# Side-chain swaps in an antibody against a plasmid stabilization system protein

Target, a plasmid stabilization system protein or one domain of it: MTYRIVWQPNATNAAVRFLRDDPAGLAAVYEAVDTLAKEPRPAQSVAYGPTARRLRVGDYRVLYVIDDDVIHILVTHLGRTP

Starting antibody Fv (heavy chain H:, light chain L:, each numbered sequentially; target residues take no prefix): VH: QVQLQESGAELVRPGASVKLSCKASGYTFTDHDMNWVKQRPGQGLEWIGNIDPSDGDTNYNQKFKDKATLTVDKSSNTAYIQLSSPTSEDSAVYYCTRYDKGKAYWGQGTTLTVSA VL: DIQLTQSPALMSASPGEKVTMTCSASSSVNNMYWYQQKPRSSPKPWIYLTSKLASGVPARFSGSGSGTSYSLTISSMEAEDAATYYCQQFDGLTVTFGGGTKLELK

This is the structural model for those sequences.
């Protein structure tokens, strides 16, 4: 089962900002998010809300929402820890 | 079966720091954020903050940043909330809650009374 | 932080009436979540992902909305629907609740 992944504008804008000073880190983020399509609840993620999870990728944290009925993942936020 | 067992009711004097607990069972403790929610008598729900049990990372409601401290003990599957310098405004029921797969699991609530 | 404002704070309805309550967000969110709370009980999940009913919720309930404006509707009021309803969002780093709508049986 393969989930469709949709990036929301806030997350895309954050990715563009981080890409300027950490292209390798963002490459890792994109790769980890793409893997969610076949494994939406991987071990490196934590349930954040009823349908919301946080994925850890190095210093980055990705917030995303899973809709199991329509097989969609919505990437809602991208942040970086200090 | 998921269970969140909160500590018993507390009666404290103003200024005496207090620490409430929430013991989790029936799931992998580090896979879910633990949330704390305040509800004063006859009032609405206020989200205090959450903690990621895997690394201790926290997010707080701005209203509670100087009042509440969230911690976990992974070895006992227990989450804690510590309230600094309690006043009568802190008298409330405190819930721990966690979410997963369209569900929310709530502890039974701990009543804190701050009385002179 | 995203603030949620519920309206009205208090309302009443007779059996069979249509009930609509609203939740407004201070900035756009992707989804809204709703809880029902009765006295002396913890809140129960009621609606998730804006429009999906939690397990055991009667089909007379529905949710809708997008962006900054969301609603919960009861197509025909029943006595057991008298409760306080809260909205909640999970789009930001902080999770917030609305102030609640208390629904009373008239």
């Amino acid at each position: 089962m393969t989930y469709r992944i949709v990036w929301q504008p806030n997350a895309t804008n954050a990715a563009v900002r981080f890409l300027r000073d950490d292209p390798a880190g963002l490459a890792a983020v994109y790769e980890a998010v793409d893997t969610l399509a076949k494994e939406p609840r991987p071990a490196q993620s934590v349930a954040y809300g009823p349908t919301a999870r946080r994925l850890r990728v190095g210093d980055y944290r990705v917030l995303y929402v899973i809709d199991d009925d329509v097989i969609h993942i919505l990437v809602t936020h991208l942040g970086r820890t200090p | 079966q998921v269970q969140l067992q909160e500590s018993g009711a507390e009666l404290v004097r103003p200024g005496a720091s207090v620490k409430l607990s929430c013991k989790a069972s029936g799931y992998t403790f580090t896979d879910h954020d633990m949330n704390w929610v305040k509800q004063r008598p006859g009032q609405g729900l206020e989200w205090i903050g959450n903690i990621d049990p895997s690394d201790g990372d926290t997010n707080y409601n701005q209203k509670f940043k100087d009042k509440a401290t969230l911690t976990v003990d992974k070895s006992s599957n227990t989450a804690y909330i510590q309230l600094s310098s309690p006043t009568s405004e802190d008298s409330a029921v405190y819930y721990c809650t966690r979410y997963d797969k369209g569900k929310a699991y709530w502890g039974q609530g701990t009543t804190l009374t701050v009385s002179a | 932080d995203i603030q949620l404002t519920q309206s009205p704070a208090l309302m009443s309805a007779s059996p069979g009436e249509k009930v609509t309550m609203t939740c407004s967000a201070s900035s756009s969110v992707n989804n809204m979540y709703w809880y029902q709370q009765k006295p002396r009980s913890s809140p129960k999940p009621w609606i998730y992902l804006t429009s999906k009913l939690a397990s055991g919720v009667p089909a007379r309930f529905s949710g809708s909305g997008s962006g900054t404006s969301y609603s919960l509707t009861i197509s025909s009021m029943e006595a057991e629907d008298a409760a306080t309803y809260y909205c909640q969002q999970f789009d930001g780093l902080t999770v917030t609740f609305g102030g609640g709508t208390k629904l009373e049986l008239k």

All structures and binding effects here are computed predictions, not measurements.

## Step 1: L:N30K in CDR-L1

Is predicted binding preserved, improved or reduced following L:N30K?

Prediction: Reduced. The asparagine rests against Q8. Lysine lies against L74 instead, and framework residue L:Y48 loses touch with T51. A long, charged side chain seems a poor substitute here.

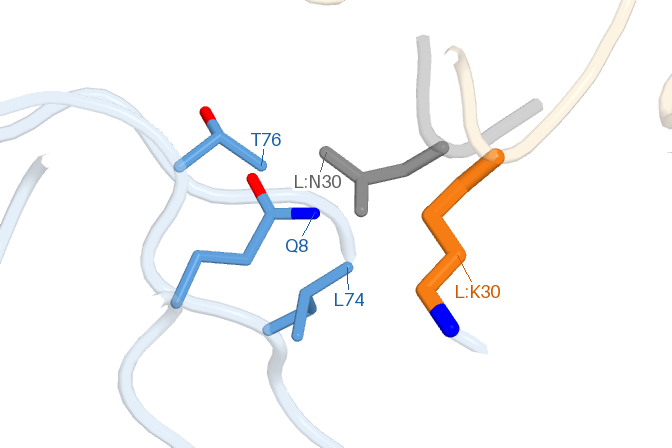
L:N30K near Q8, L74 and T76, with the old side chain gray, the new one orange and target residues blue. The close-ups each come from a single predicted structure, whose polar contacts are dashed; some don't hold up in repeat predictions, and the text doesn't count them.

## Step 2: L:L49I in CDR-L2

Would dropping L:L49I mean missing a better predicted binder?

Prediction: No, binding declines sharply. Leucine sits against T51 and D67, whereas the isoleucine variant cannot be placed with confidence. Branching nearer the backbone may spoil the fit, though no reliable contacts confirm this.

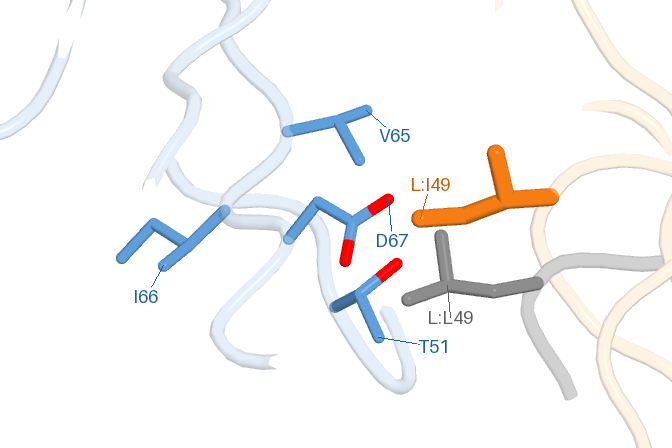
L:L49I with T51, V65, I66 and D67.

## Step 3: L:Y33A in CDR-L1

Is L:Y33A likely to make the binder stickier?

Prediction: No, likely less sticky. Tyrosine lies against P50 and hydrogen-bonds to T51. Alanine makes no lasting contact, probably because it is too short to reach this loop.

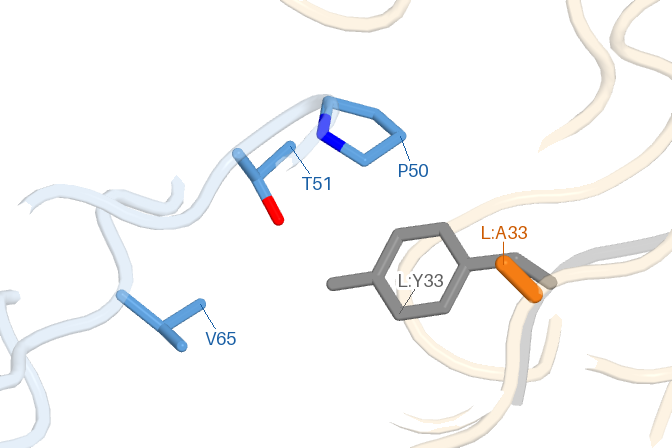
L:Y33A with P50, T51 and V65.

## Step 4: H:D31E in CDR-H1

Does H:D31E bring stronger predicted binding than the running best?

Prediction: No, the two are about level. Both residues hydrogen-bond to A47 backbone to backbone, which needs no particular side-chain length. The starting design remains the running best.

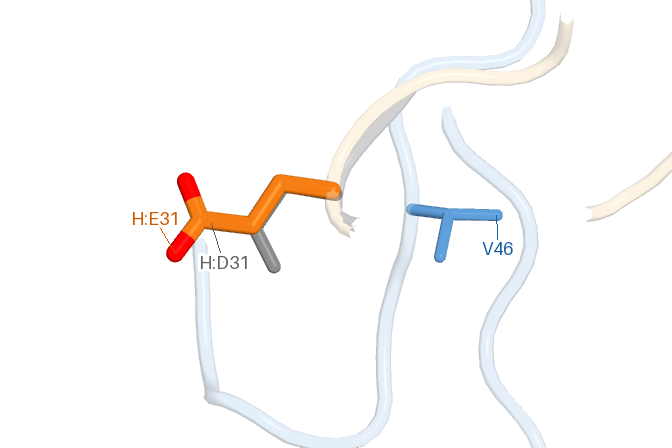
H:D31E beside V46.

## Step 5: H:D52R in CDR-H2

Is the H:D52R variant predicted to be the better binder?

Prediction: No, far worse. Aspartate touches V46 and forms salt bridges with R54 and R56. Arginine still touches V46 and hydrogen-bonds to the R54 backbone, but brings positive charge close to both target arginines, which probably repel it. The H:D31 bond to A47 also disappears.

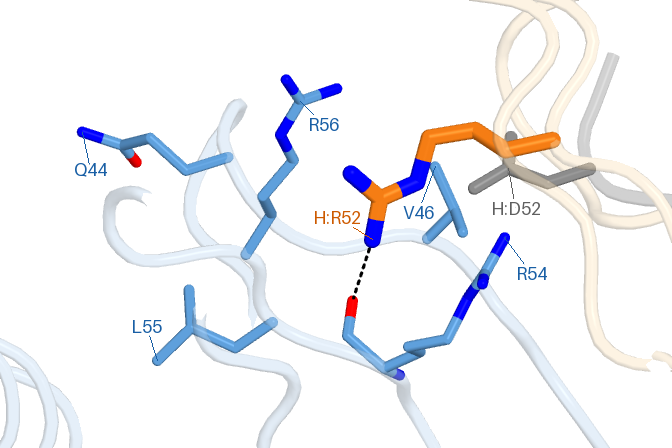
H:D52R with Q44, V46, R54, L55 and R56.

## Step 6: H:K101E in CDR-H3

Does H:K101E preserve, improve or reduce predicted binding?

Prediction: Improved. Glutamate keeps lysine's backbone hydrogen bond with P50 and adds a salt bridge to R41. Elsewhere, H:N50 engages Y48 and H:D33 bonds to the G49 backbone, while the H:D33–R54 and H:D52–R56 salt bridges and the H:G102–P50 bond are lost. The gain may reflect this wider rearrangement. The variant becomes the running best.

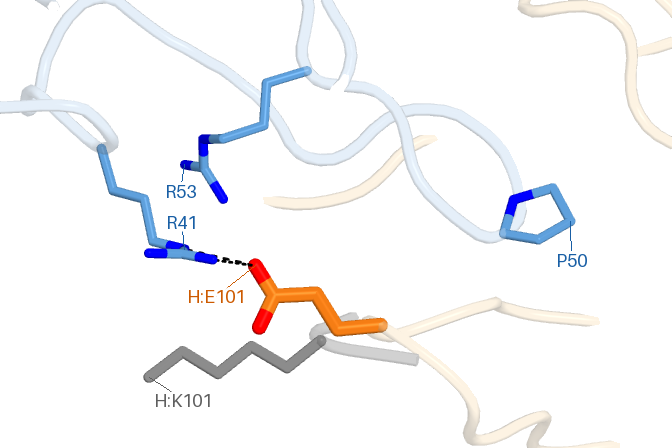
H:K101E with R41, P50 and R53.

## Step 7: L:D91N in CDR-L3

Would leaving out L:D91N forfeit a better predicted binder?

Prediction: No, it binds about the same. Neither residue holds a persistent target contact, which may be why removing the charge matters little. H:E101 loses its backbone bond with P50 at no evident cost. The swap is not kept.

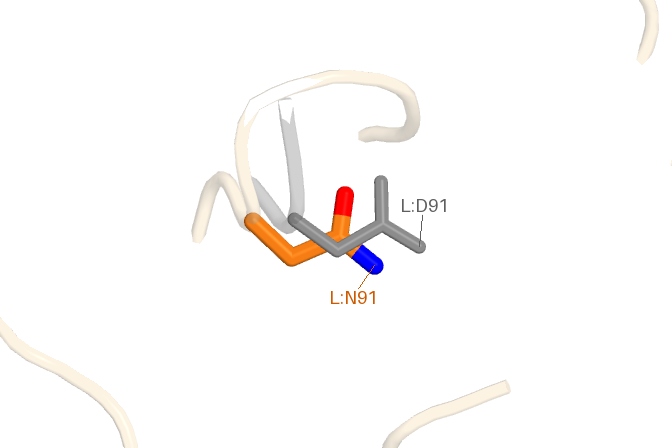
L:D91N, with no target residue close enough to draw.

## Step 8: H:D52W in CDR-H2

Is H:D52W likely to make the antibody grip more tightly?

Prediction: No, likely far more weakly. In the running best, aspartate touches V46 and pairs with R54. Tryptophan yields no trustworthy binding arrangement. Like arginine, it adds bulk and removes the negative charge, so either change could be responsible.

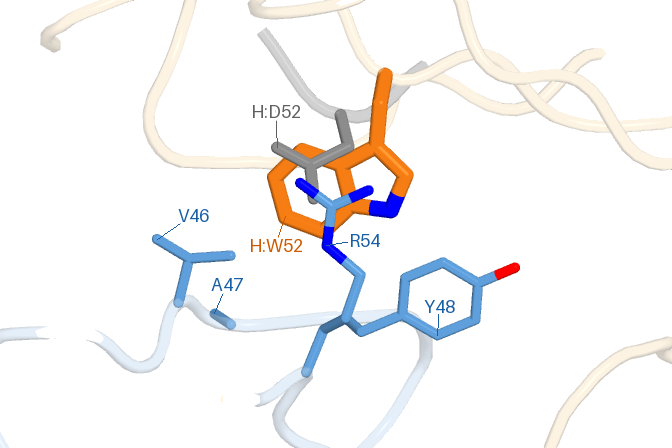
H:D52W with V46, A47, Y48 and R54.

## Step 9: H:T30F in CDR-H1

Does H:T30F strengthen modelled binding beyond the running best?

Prediction: No, binding weakens. Threonine and phenylalanine both merely graze V46. Contacts appear elsewhere, including an H:E101–R53 salt bridge and the restored H:G102–P50 bond, so the contacts do not explain the decline.

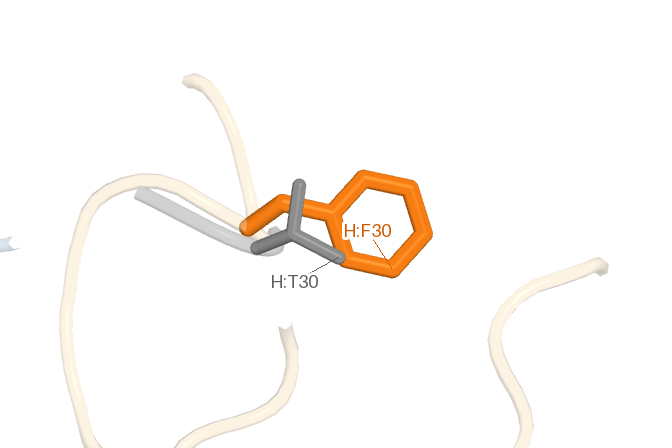
H:T30F, with no target residue near enough to show.

## Step 10: L:L93F in CDR-L3

Is the L:L93F variant expected to bind better?

Prediction: No, worse. Leucine only brushes Y48 and L63, while phenylalanine presses against both and H77, and H:N59 gains a hydrogen bond to Y48. More contact does not translate into a better outcome here, and the reason is unclear.

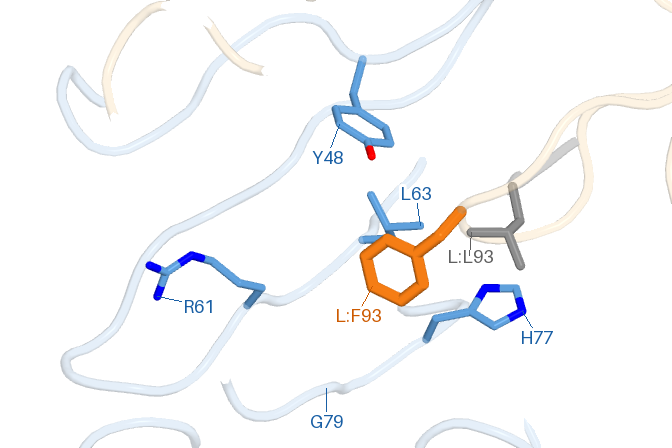
L:L93F with Y48, R61, L63, H77 and G79.

## Step 11: H:D33T in CDR-H1

After H:D33T, is predicted binding preserved, improved or reduced?

Prediction: Improved. Threonine keeps aspartate's backbone bond with A47 and contact with Y48. It gives up the bond to G49, but adds packing against V46 and further hydrogen bonding to the A47 backbone. Its methyl and hydroxyl plausibly suit this mix of nonpolar surface and exposed backbone.

Elsewhere, H:D57–R61, H:N59–Y48 and L:N30–Q8 contacts form, while H:D55–R54, H:D57–R54 packing and L:F90–A52 are lost. The running best now carries H:D33T and H:K101E.

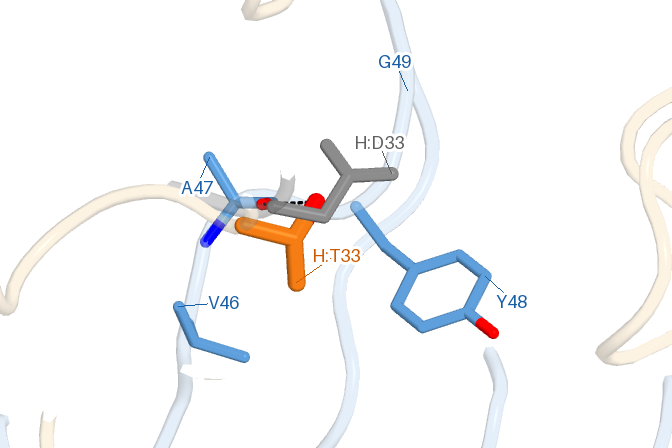
H:D33T with V46, A47, Y48 and G49.

## Step 12: H:N50S in CDR-H2

Would discarding H:N50S mean losing a better predicted binder?

Prediction: No, binding falls steeply. Asparagine both hydrogen-bonds to Y48 and rests against it; serine, apparently too short, hardly reaches it. H:T33 and H:D52 also lose V46, and a new H:E101–R53 salt bridge does not compensate.

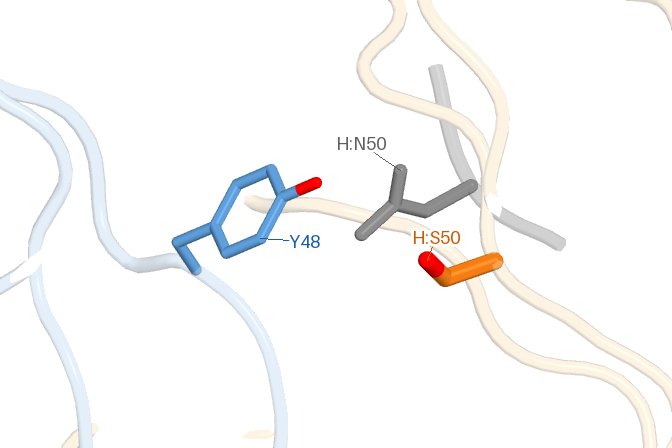
H:N50S beside Y48.

## Step 13: L:N30Q in CDR-L1

Is L:N30Q likely to give a stickier binder?

Prediction: No, likely much less sticky. Asparagine now hydrogen-bonds to Q8 and nestles against Q8 and L74. Glutamine only skims L74, and the L:Y33–T51 and H:N59–Y48 hydrogen bonds vanish, although heavy-chain salt bridges appear. Together with lysine's result, this suggests that longer side chains fit poorly.

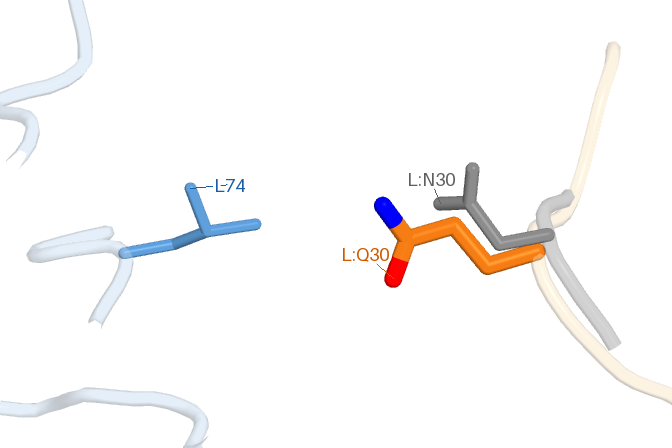
L:N30Q near L74, with the old binder overlaid on the new pose.

## Step 14: L:Y33L in CDR-L1

Does L:Y33L bring about stronger computed binding than the running best?

Prediction: No, binding weakens. Leucine touches P50 and T51 but cannot make tyrosine's hydrogen bond to T51. Among other shifts, the H:N50–Y48 bond is lost. Alanine and leucine both fall short, suggesting that the ring, the hydroxyl or both matter.

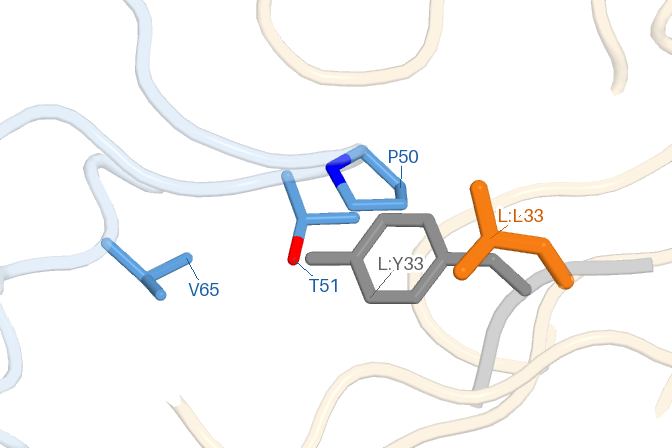
L:Y33L with P50, T51 and V65.

## Step 15: H:D57Q in CDR-H2

Is the H:D57Q variant predicted to come out ahead?

Prediction: No, comparable. Glutamine trades aspartate's salt bridges with R54 and R61 for contact with T81. H:D55 switches its salt bridge from R56 to R54, which may cushion the loss. The running best keeps aspartate.

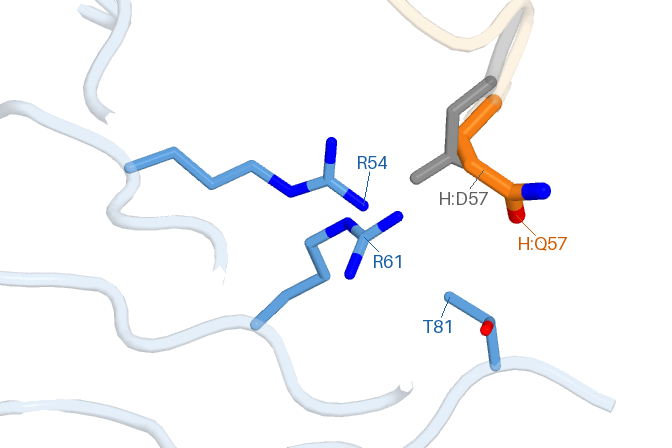
H:D57Q with R54, R61 and T81.

## Step 16: H:E101K in CDR-H3

Is expected binding preserved, improved or reduced following H:E101K?

Prediction: Improved. Glutamate pairs with R41 and bonds to the P50 backbone, but now also sits near the like-charged D68. Lysine simply rests against P50. Relief of that repulsion may help, but the opposite swap helped in step 6, when H:D33 was present. The preference thus seems to depend on context, which the contacts only partly explain. Lysine is carried forward.

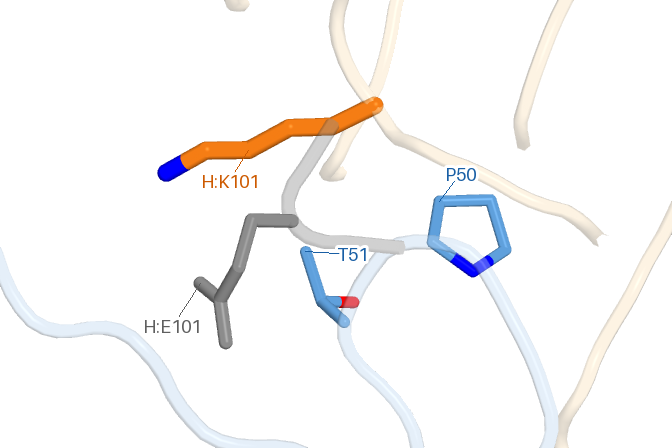
H:E101K with P50 and T51, the old binder overlaid on the new pose.

## Step 17: H:D100L in CDR-H3

Would dropping H:D100L mean passing over a better predicted binder?

Prediction: No, binding declines. Both residues have only glancing contact with P50. Neighboring H:K101 loses its packing there and pairs with D68, but also approaches the positive R41, while H:G102 bonds to P50. The cost may be indirect, arising from a shifted loop.

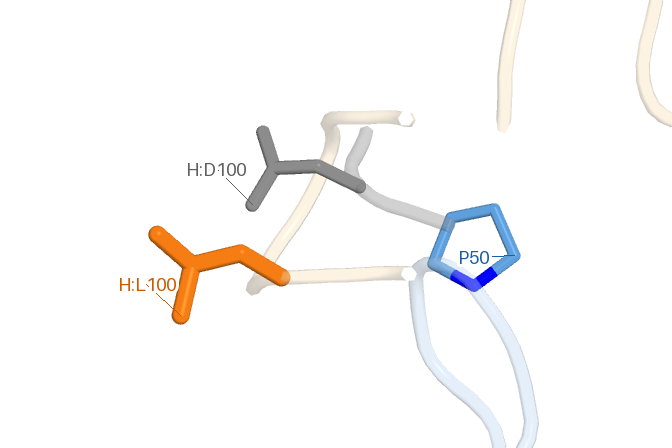
H:D100L beside P50.

## The resulting design and what the target favors

The best design overall comes from step 16: VH: QVQLQESGAELVRPGASVKLSCKASGYTFTDHTMNWVKQRPGQGLEWIGNIDPSDGDTNYNQKFKDKATLTVDKSSNTAYIQLSSPTSEDSAVYYCTRYDKGKAYWGQGTTLTVSA VL: DIQLTQSPALMSASPGEKVTMTCSASSSVNNMYWYQQKPRSSPKPWIYLTSKLASGVPARFSGSGSGTSYSLTISSMEAEDAATYYCQQFDGLTVTFGGGTKLELK

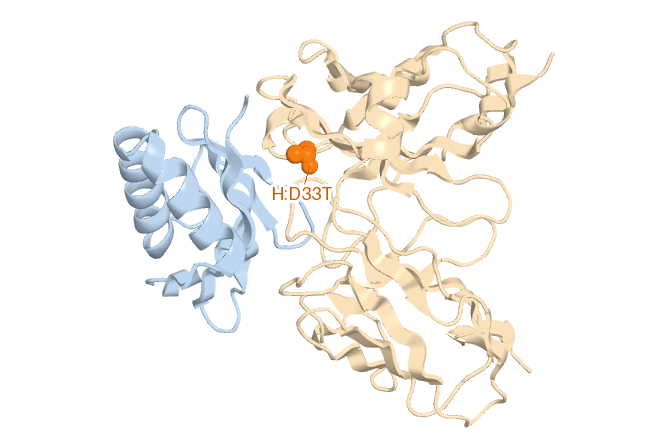
The whole final complex, target pale blue and binder pale orange, with the side chain that differs from the start as orange spheres.

Because H:K101 is restored, H:D33T is the only net change. This design is predicted to bind far better than the start, with a confidently modelled interface.

The predictions favor a close fit around the target's V46–T51 stretch: a small, neutral threonine at H:33 for V46, A47 and Y48, an amide that reaches Y48 at H:50, and tyrosine at L:33 for P50 and T51. They also favor leucine at L:49 against T51 and D67, a short asparagine at L:30 by Q8, and aspartate at H:52 facing R54. With H:T33 present, lysine is preferred to glutamate at H:101. H:Y99 and L:F90 cover G49 and P50, and L:K52 pairs with D67 and D69, though these positions are untested.

Conservative swaps at H:31, H:57 and L:91 appear tolerated. The predictions argue against bulky or positive residues at H:52, lengthening L:30, shortening H:50, isoleucine at L:49, aliphatic replacements for L:Y33, and added hydrophobic bulk at H:30, H:100 or L:93.